User: What is the target, and where does the binder sit?

Advisor: It is a multi-sensor hybrid histidine kinase from Pseudomonadota, possibly just one domain. The site is mostly helical, with nonpolar side chains among charged and polar ones. All structures and binding outcomes here are computed, so experiments could disagree.

User: The target sequence is: MSDADLNLLPLIDDEVIVELRDVMEDGFAELINIFLQDLPVQIEQLQGAIAQGNADDLYRVAHKLKSGCGSIGAPRLTELVRRLEQAGRQKTLEGAVELLRQAETVAGETVAGLQAQLN

The starting nanobody, numbered sequentially rather than by an antibody scheme, is: EVQLVESGGGLVQPGGSLRLSCAASGGESDDSIIGWFRQAPGKEREFVAAIGDFTGVPAYADSVKGRFTISADNSKNTAYLQMNSLKPEDTAVYYCAKIGFGTPIDWGQGTLVTVSS

Modelled complex:
């Protein structure tokens, strides 16, 4: 999927959010906050893997983050993390720095969108 | 495929303590949130506590804050719920859930906790 196709994905999947609110009830805010607290740590781990040229670690961290992003309803961030996962799987770290930069930007936008769900 | 096995339920007197365990197996290592939920007779399932994989930061429902403690032992792939100062209103089937692994949420089979004189 090209960079132009990335922007067609929503930052927040409203259908996932509706389902999470229904299941979690008064625990919804706590779930969002846990994800928001974990996200910076996972991004730092992606950066470390790329900086050290560790494709296996890049794959492992990205695979884990991709699942979390998908489950919380963040499809645009999910796709960027999927591309980082593929870079790690294929041991082709060329361009991974730029993918991470894009993921950091979209992560910031995603955080704002999720925080808006708490109000 | 994730399998969640709860244990540690039972009958206890008010003011007593129980520790629940949730052993997870069979899934890939995903960034997930391990949570405990409960369902009392005639009521909807409600959130109790949750803990994230990386930071270990816990979250609690207001009804259990100060009495329940969630923790995780990653070496055993197990989450624990220490329940102190138990009250009759804590009587419920307690479910472990893995949130963020697959959509929808993965649920265990439940373990019954009865708090009664």
């Amino acid at each position: 999927m090209s960079d132009a196709d990335l922007n067609l994905l929503p930052l927040i999947d409203d259908e996932v959010i509706v389902e999470l609110r229904d299941v979690m009830e008064d625990g919804f805010a706590e779930l969002i906050n846990i994800f928001l607290q974990d996200l910076p740590v996972q991004i730092e781990q992606l950066q470390g893997a790329i900086a050290q040229g560790n494709a296996d670690d890049l794959y492992r961290v990205a695979h884990k983050l991709k699942s979390g992003c998908g489950s919380i309803g963040a499809p645009r961030l999910t796709e960027l993390v999927r591309r980082l996962e593929q870079a790690g799987r294929q041991k082709t770290l060329e361009g991974a720095v730029e993918l991470l930069r894009q993921a950091e930007t979209v992560a910031g936008e995603t955080v704002a969108g999720l925080q808006a769900q708490l109000n | 495929e994730v399998q969640l096995v709860e244990s540690g339920g039972g009958l206890v007197q008010p003011g007593g303590s129980l520790r629940l365990s949730c052993a997870a197996s069979g899934g890939e290592s995903d960034d997930s949130i391990i949570g405990w939920f409960r369902q009392a007779p005639g009521k909807e399932r409600e959130f109790v506590a949750a803990i994230g994989d990386f930071t270990g930061v816990p979250a609690y429902a207001d009804s259990v804050k100060g009495r329940f403690t969630i923790s995780a032992d990653n070496s055993k792939n197990t989450a624990y719920l220490q329940m102190n100062s138990l009250k009759p209103e804590d009587t419920a089937v307690y479910y472990c859930a893995k949130i963020g692994f697959g959509t929808p949420i993965d649920w265990g089979q439940g373990t019954l906790v009865t708090v009664s004189s």

The first trial edits the nanobody's glutamate 28 to valine, isoleucine 33 to serine and glycine 100 to alanine. Glu28 has no steady partner, Ile33 rests against target Leu31, and Gly100 grazes target Ser71. Would dropping this variant mean missing a better binder?

Advisor: No, drop it; predicted binding declines, and no reliable pose emerges. Losing Ile33's nonpolar contact may hurt, but the edits can't be separated.

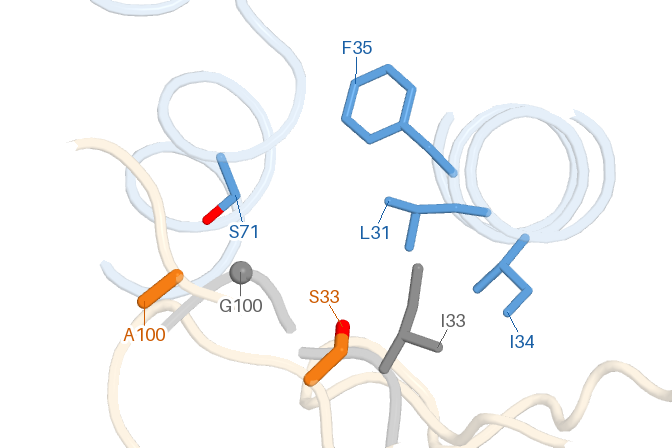
Isoleucine 33 to serine and glycine 100 to alanine near target Leu31 and Ser71, with old side chains gray, new ones orange and target residues blue. These views use one predicted model apiece and draw its polar contacts as dashes; some don't hold up in repeat predictions, and the text doesn't count them.

User: Next come aspartate 31 to leucine, aspartate 53 to serine, threonine 55 to serine and proline 58 to serine. On the target, Asp31 brushes Lys64 and Gly68, Asp53 forms a salt bridge with Lys64, Thr55 hydrogen-bonds to Asp38, and Pro58 has no regular contact. Is binding increased, decreased or unchanged?

Advisor: Increased, by prediction, making this the baseline. Ser55 keeps the bond to target Asp38 and adds a backbone one, Ser53 grazes Asp38, and the other two hold no steady contact. Removing negative charge near Asp38 may outweigh the lost salt bridge, though no edit is isolated.

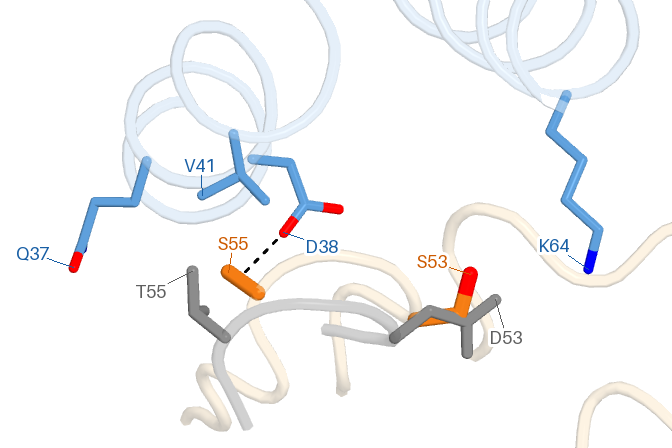
Threonine 55 to serine and aspartate 53 to serine near target Asp38 and Lys64.

User: Take serine 53 to lysine, where the serine just reaches target Asp38. Is that a stronger binder than the baseline, or a weaker one?

Advisor: A weaker one, as modelled. Lys53 lands near target Lys64, and the two positive charges probably repel.

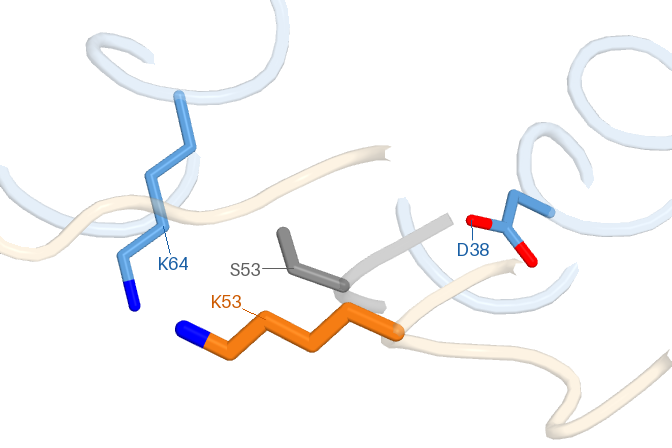
Serine 53 to lysine near target Asp38 and Lys64.

User: Now glycine 52 to leucine, threonine 103 to glycine and isoleucine 105 to threonine. Gly52 skims target Ile34 and Asp38, Thr103 lies against target Glu19, and Ile105 against target Val23. Is this a worse binder?

Advisor: No, it is predicted to bind better and becomes the baseline. Leu52 settles against Ile34 and Asp38, while Gly103 only grazes Glu19 and Thr105 loses Val23. Binder Ser32 and Ile33 pick up target Ser67 and Ser71, respectively. Leucine plausibly fills space that glycine leaves empty, but the credit belongs to the set.

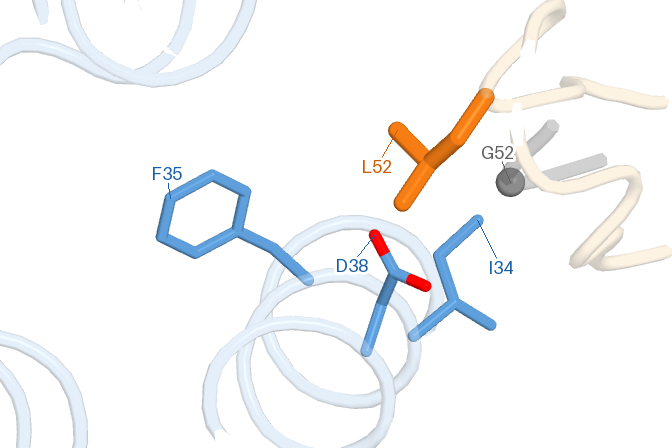
Glycine 52 to leucine beside target Ile34, Phe35 and Asp38.

User: Consider alanine 50 to valine, leucine 52 to arginine, glycine 100 to tyrosine and glycine 102 to glutamate. Ala50 lightly meets target Met24 and Ile34, Leu52 covers Ile34 and Asp38, Gly100 grazes Ser71, and Gly102 has no steady partner. Does the variant gain or lose affinity?

Advisor: It loses much of its predicted affinity and has no dependable pose. A charge beside nonpolar Ile34 or a ring replacing Gly100 could each be disruptive.

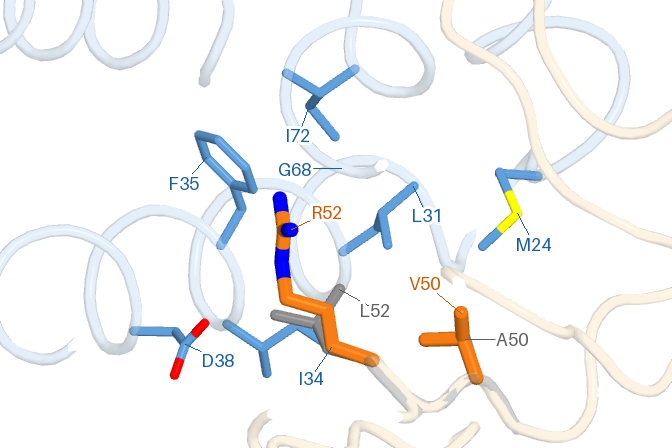
Leucine 52 to arginine and alanine 50 to valine, overlaid on the earlier pose near target Met24, Ile34 and Asp38.

User: The next edits are aspartate 30 to serine, isoleucine 33 to threonine, serine 58 to aspartate and glycine 102 to arginine. Asp30 brushes target His63 and Ser67, Ile33 contacts target Leu31 and Ser71, Ser58 skims target Ile34, and Gly102 is free. I claim this binds about as well as the baseline. True or false?

Advisor: False; it is computed to bind far worse, with its placement uncertain. Again a loss accompanies a polar replacement for Ile33, which suggests that position needs a nonpolar side chain, though other edits cloud both trials.

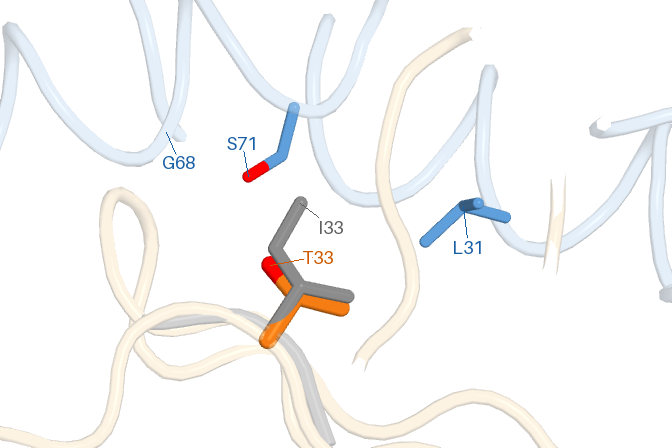
Isoleucine 33 to threonine, overlaid on the earlier pose near target Leu31, Gly68 and Ser71.

User: Serine 32 to valine changes a residue lying against target Ser67. Would I miss a better binder by skipping it?

Advisor: No; predicted binding falls steeply. Val32 touches both Ser67 and Gly68, so more contact needn't help. A branched, nonpolar side chain may fit poorly so close to the helix.

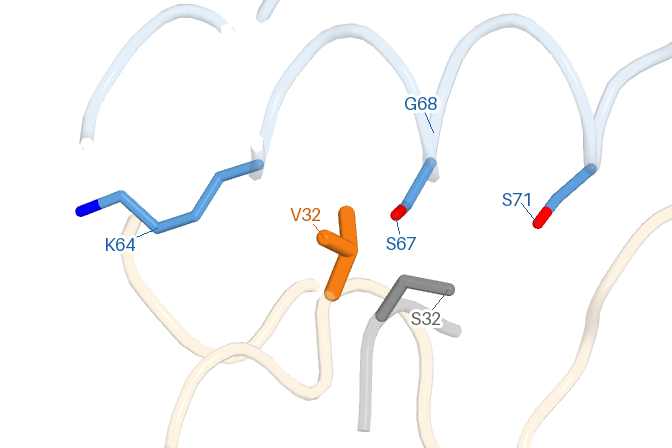
Serine 32 to valine beside target Ser67 and Gly68.

User: Phe54 lies against target Gln42 and Lys64. Classify the effect of phenylalanine 54 to tyrosine.

Advisor: Predicted binding is greatly increased, and this is the new baseline. Tyr54 keeps both contacts and reaches target Gly68, while binder Ser32 gains a hydrogen bond to target Ser67. The hydroxyl may seat the ring better in these partly polar surroundings, though it shows no hydrogen bond itself.

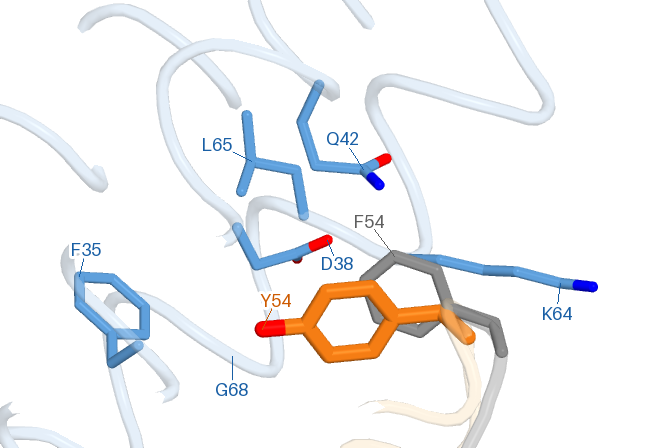
Phenylalanine 54 to tyrosine among target Gln42, Lys64 and Gly68.

User: With that ring against Gln42, Lys64 and Gly68, does tyrosine 54 to leucine give a stronger or weaker binder?

Advisor: A much weaker one, the predictions say. Leu54 touches target His63 and Lys64 but loses Gln42 and Gly68, and binder Ser55 loses its bond to target Asp38. Leucine seems unable to span what the ring covers.

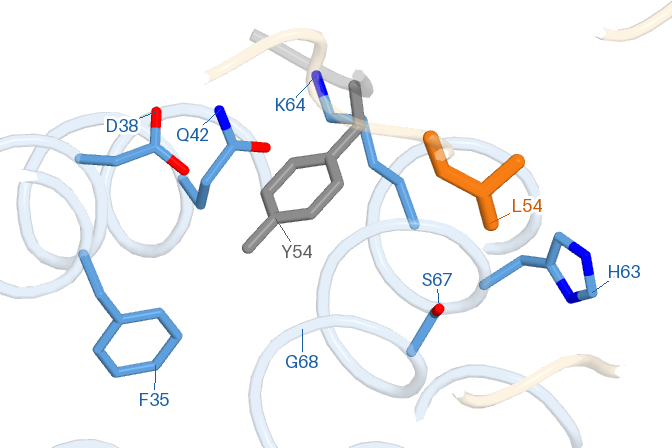
Tyrosine 54 to leucine near target Gln42, His63, Lys64 and Gly68.

User: Try serine 32 to leucine, alanine 50 to serine and valine 57 to leucine. Ser32 hydrogen-bonds to target Ser67 and Ser71, Ala50 brushes Met24 and Ile34, and Val57 rests on Ile34 and Asp38. Does it bind worse than the baseline?

Advisor: Yes, far worse in prediction, with no trustworthy pose. Leucine can't make serine's side-chain hydrogen bonds, and the earlier valine result makes position 32 a suspect, but the other edits may contribute.

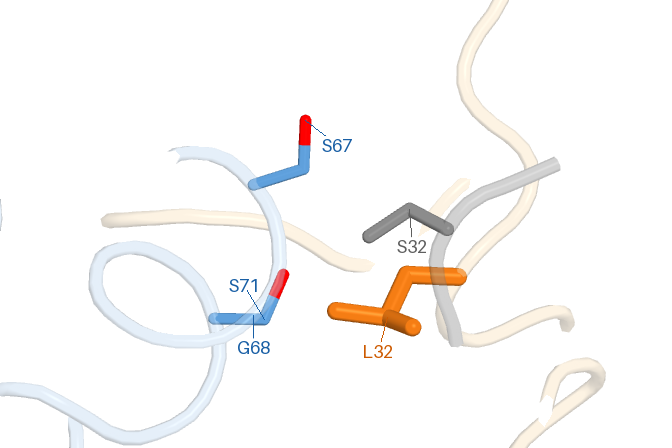
Serine 32 to leucine beside target Ser67, Gly68 and Ser71.

User: Next are aspartate 30 to leucine, serine 32 to glycine, alanine 50 to leucine and isoleucine 99 to phenylalanine. On the target, Asp30 hydrogen-bonds to His63 and Ser32 to Ser67 and Ser71, Ala50 grazes Met24 and Ile34, and Ile99 leans on Met24. Is affinity gained or lost?

Advisor: Neither; predicted affinity is about the same, so the baseline stays. Leu30 and Gly32 give up those hydrogen bonds. Leu50 meets target Met24, Leu31 and Ile34, while Phe99 meets target Leu20, Met24 and Leu31 and makes a backbone bond to Ser71. Added nonpolar contact may offset the polar losses.

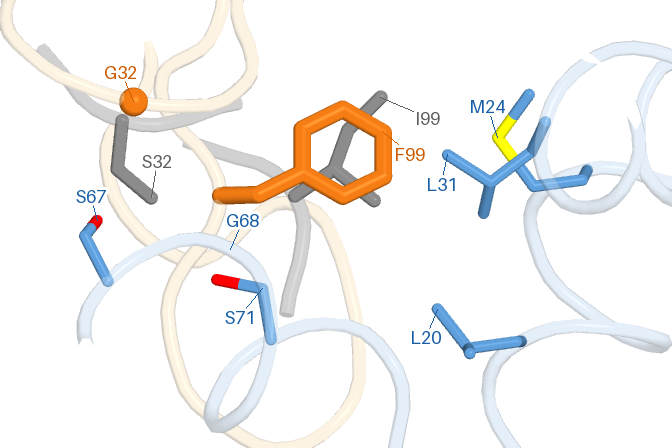
Isoleucine 99 to phenylalanine and serine 32 to glycine near target Leu20, Met24, Leu31 and Ser67.

User: Ala59 sits against target Glu30 and Ile34. True or false: alanine 59 to proline leaves binding about equal?

Advisor: False; modelled binding is far worse. Pro59 touches target Met24, Glu30 and Leu31 but leaves Ile34, and binder Leu52 and Val57 lose target Asp38. The rigid ring probably shifts how this part of CDR2 sits.

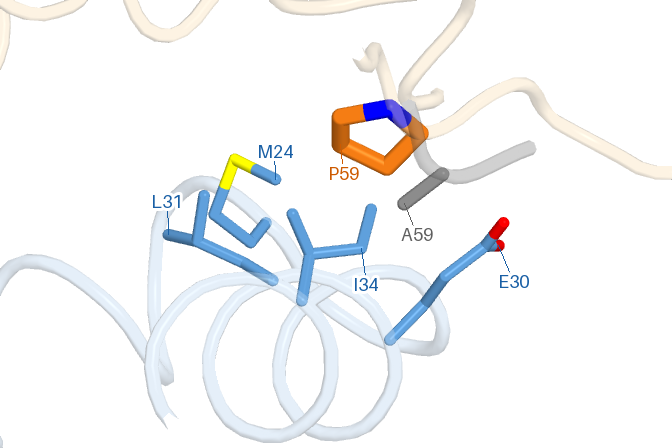
Alanine 59 to proline near target Met24, Glu30, Leu31 and Ile34.

User: At that same spot against Glu30 and Ile34, I'm tempted to drop alanine 59 to methionine. Would I miss a better binder?

Advisor: No; expected binding drops sharply, and no convincing pose is found. Together with proline, this suggests there is little room beyond a methyl group.

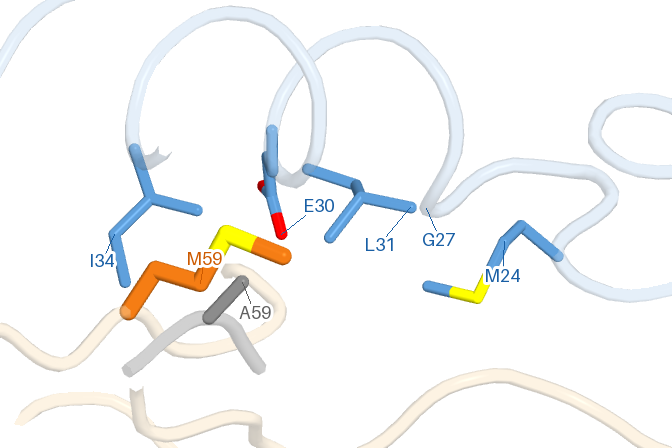
Alanine 59 to methionine near target Gly27, Glu30 and Ile34.

User: Phe101 only skims target Gly70 and Ser71. How would you classify binding after phenylalanine 101 to aspartate?

Advisor: Increased, according to the predictions, so it is carried forward. Asp101 rests against Gly70. Binder Gly100 gains a backbone hydrogen bond to target Ser71, Ile99 trades target Met24 for Ser71, and Thr105 reaches target Val23, although Ser32 loses its Ser71 bond. Shedding an underused ring may let CDR3 settle closer.

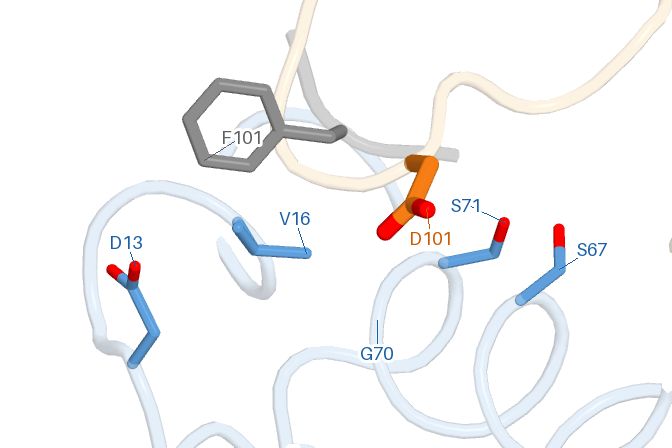
Phenylalanine 101 to aspartate beside target Gly70 and Ser71.

User: Now aspartate 30 to glutamate, tyrosine 54 to arginine, alanine 59 to serine and glycine 102 to alanine. On the target, Asp30 bonds to His63, Tyr54 spans Gln42, Lys64 and Gly68, Ala59 meets Glu30 and Ile34, and Gly102 brushes Val16, Gly70 and Ser71. Stronger or weaker?

Advisor: Far weaker, as computed, and without a reliable pose. Arginine removes the ring and could bring positive charge near Lys64, but no single edit can be blamed.

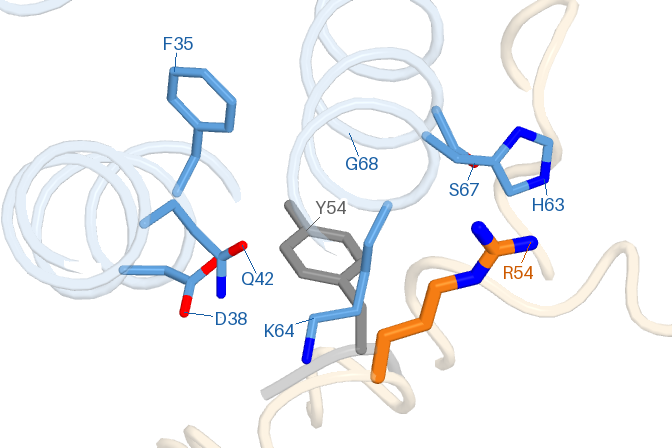
Tyrosine 54 to arginine near target Gln42, Lys64 and Gly68.

User: Take valine 57 to isoleucine, alanine 59 to serine and threonine 105 to isoleucine. Val57 contacts target Ile34 and Asp38, Ala59 target Glu30 and Ile34, and Thr105 target Val23. Is this worse than the baseline?

Advisor: Yes, it is predicted to bind far worse. Ile57 keeps the same partners, Ser59 adds a hydrogen bond to Glu30, and Ile105 adds contact and a backbone bond with target Glu19. Binder Gly100 loses its bond to Ser71, but the contacts hardly explain so large a decline.

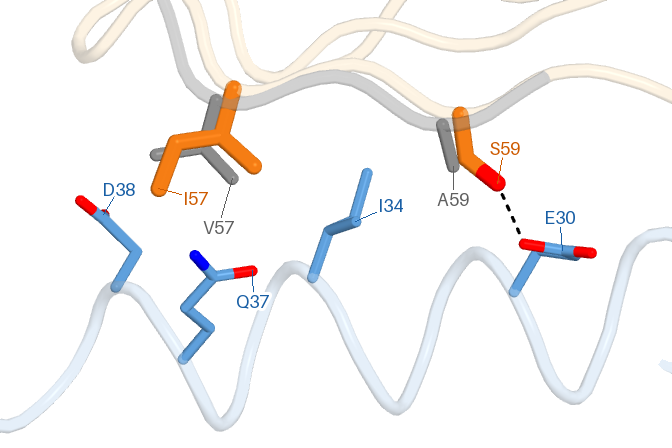
Valine 57 to isoleucine and alanine 59 to serine near target Glu30, Ile34 and Asp38.

User: Which design is best overall?

Advisor: The one reached with phenylalanine 101 to aspartate. It also carries Leu31, Leu52, Ser53, Tyr54, Ser55, Ser58, Gly103 and Thr105, and is predicted to bind far better than the start, with a confidently modelled interface.

Its sequence is: EVQLVESGGGLVQPGGSLRLSCAASGGESDLSIIGWFRQAPGKEREFVAAILSYSGVSAYADSVKGRFTISADNSKNTAYLQMNSLKPEDTAVYYCAKIGDGGPTDWGQGTLVTVSS

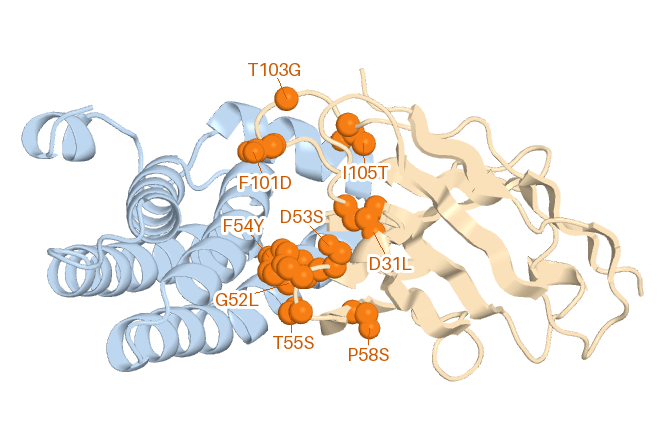
The final complex, with the target pale blue, the binder pale orange and side chains that differ from the start as orange spheres.

User: So what does this target want from a binder?

Advisor: The predictions favor nonpolar cover for the target's Leu20, Val23, Met24, Leu31 and Ile34, supplied by binder Ile33, Leu52, Val57 and Ile99 with framework Phe37, Phe47 and Trp107. Position 54 does best with tyrosine, spanning target Gln42, Lys64 and Gly68. Around these, binder Asp30, Ser32 and Ser55 hydrogen-bond to target His63, Ser67 and Asp38, respectively. In CDR3, aspartate is preferred to phenylalanine at 101, with the backbone of 99 and 100 bonding to target Ser71.

They disfavor positive charge near target Lys64, losing the ring at binder position 54, bulky nonpolar residues at 32 and anything larger than alanine at 59. Polar replacements at 33 also look risky, though they appear only alongside other edits.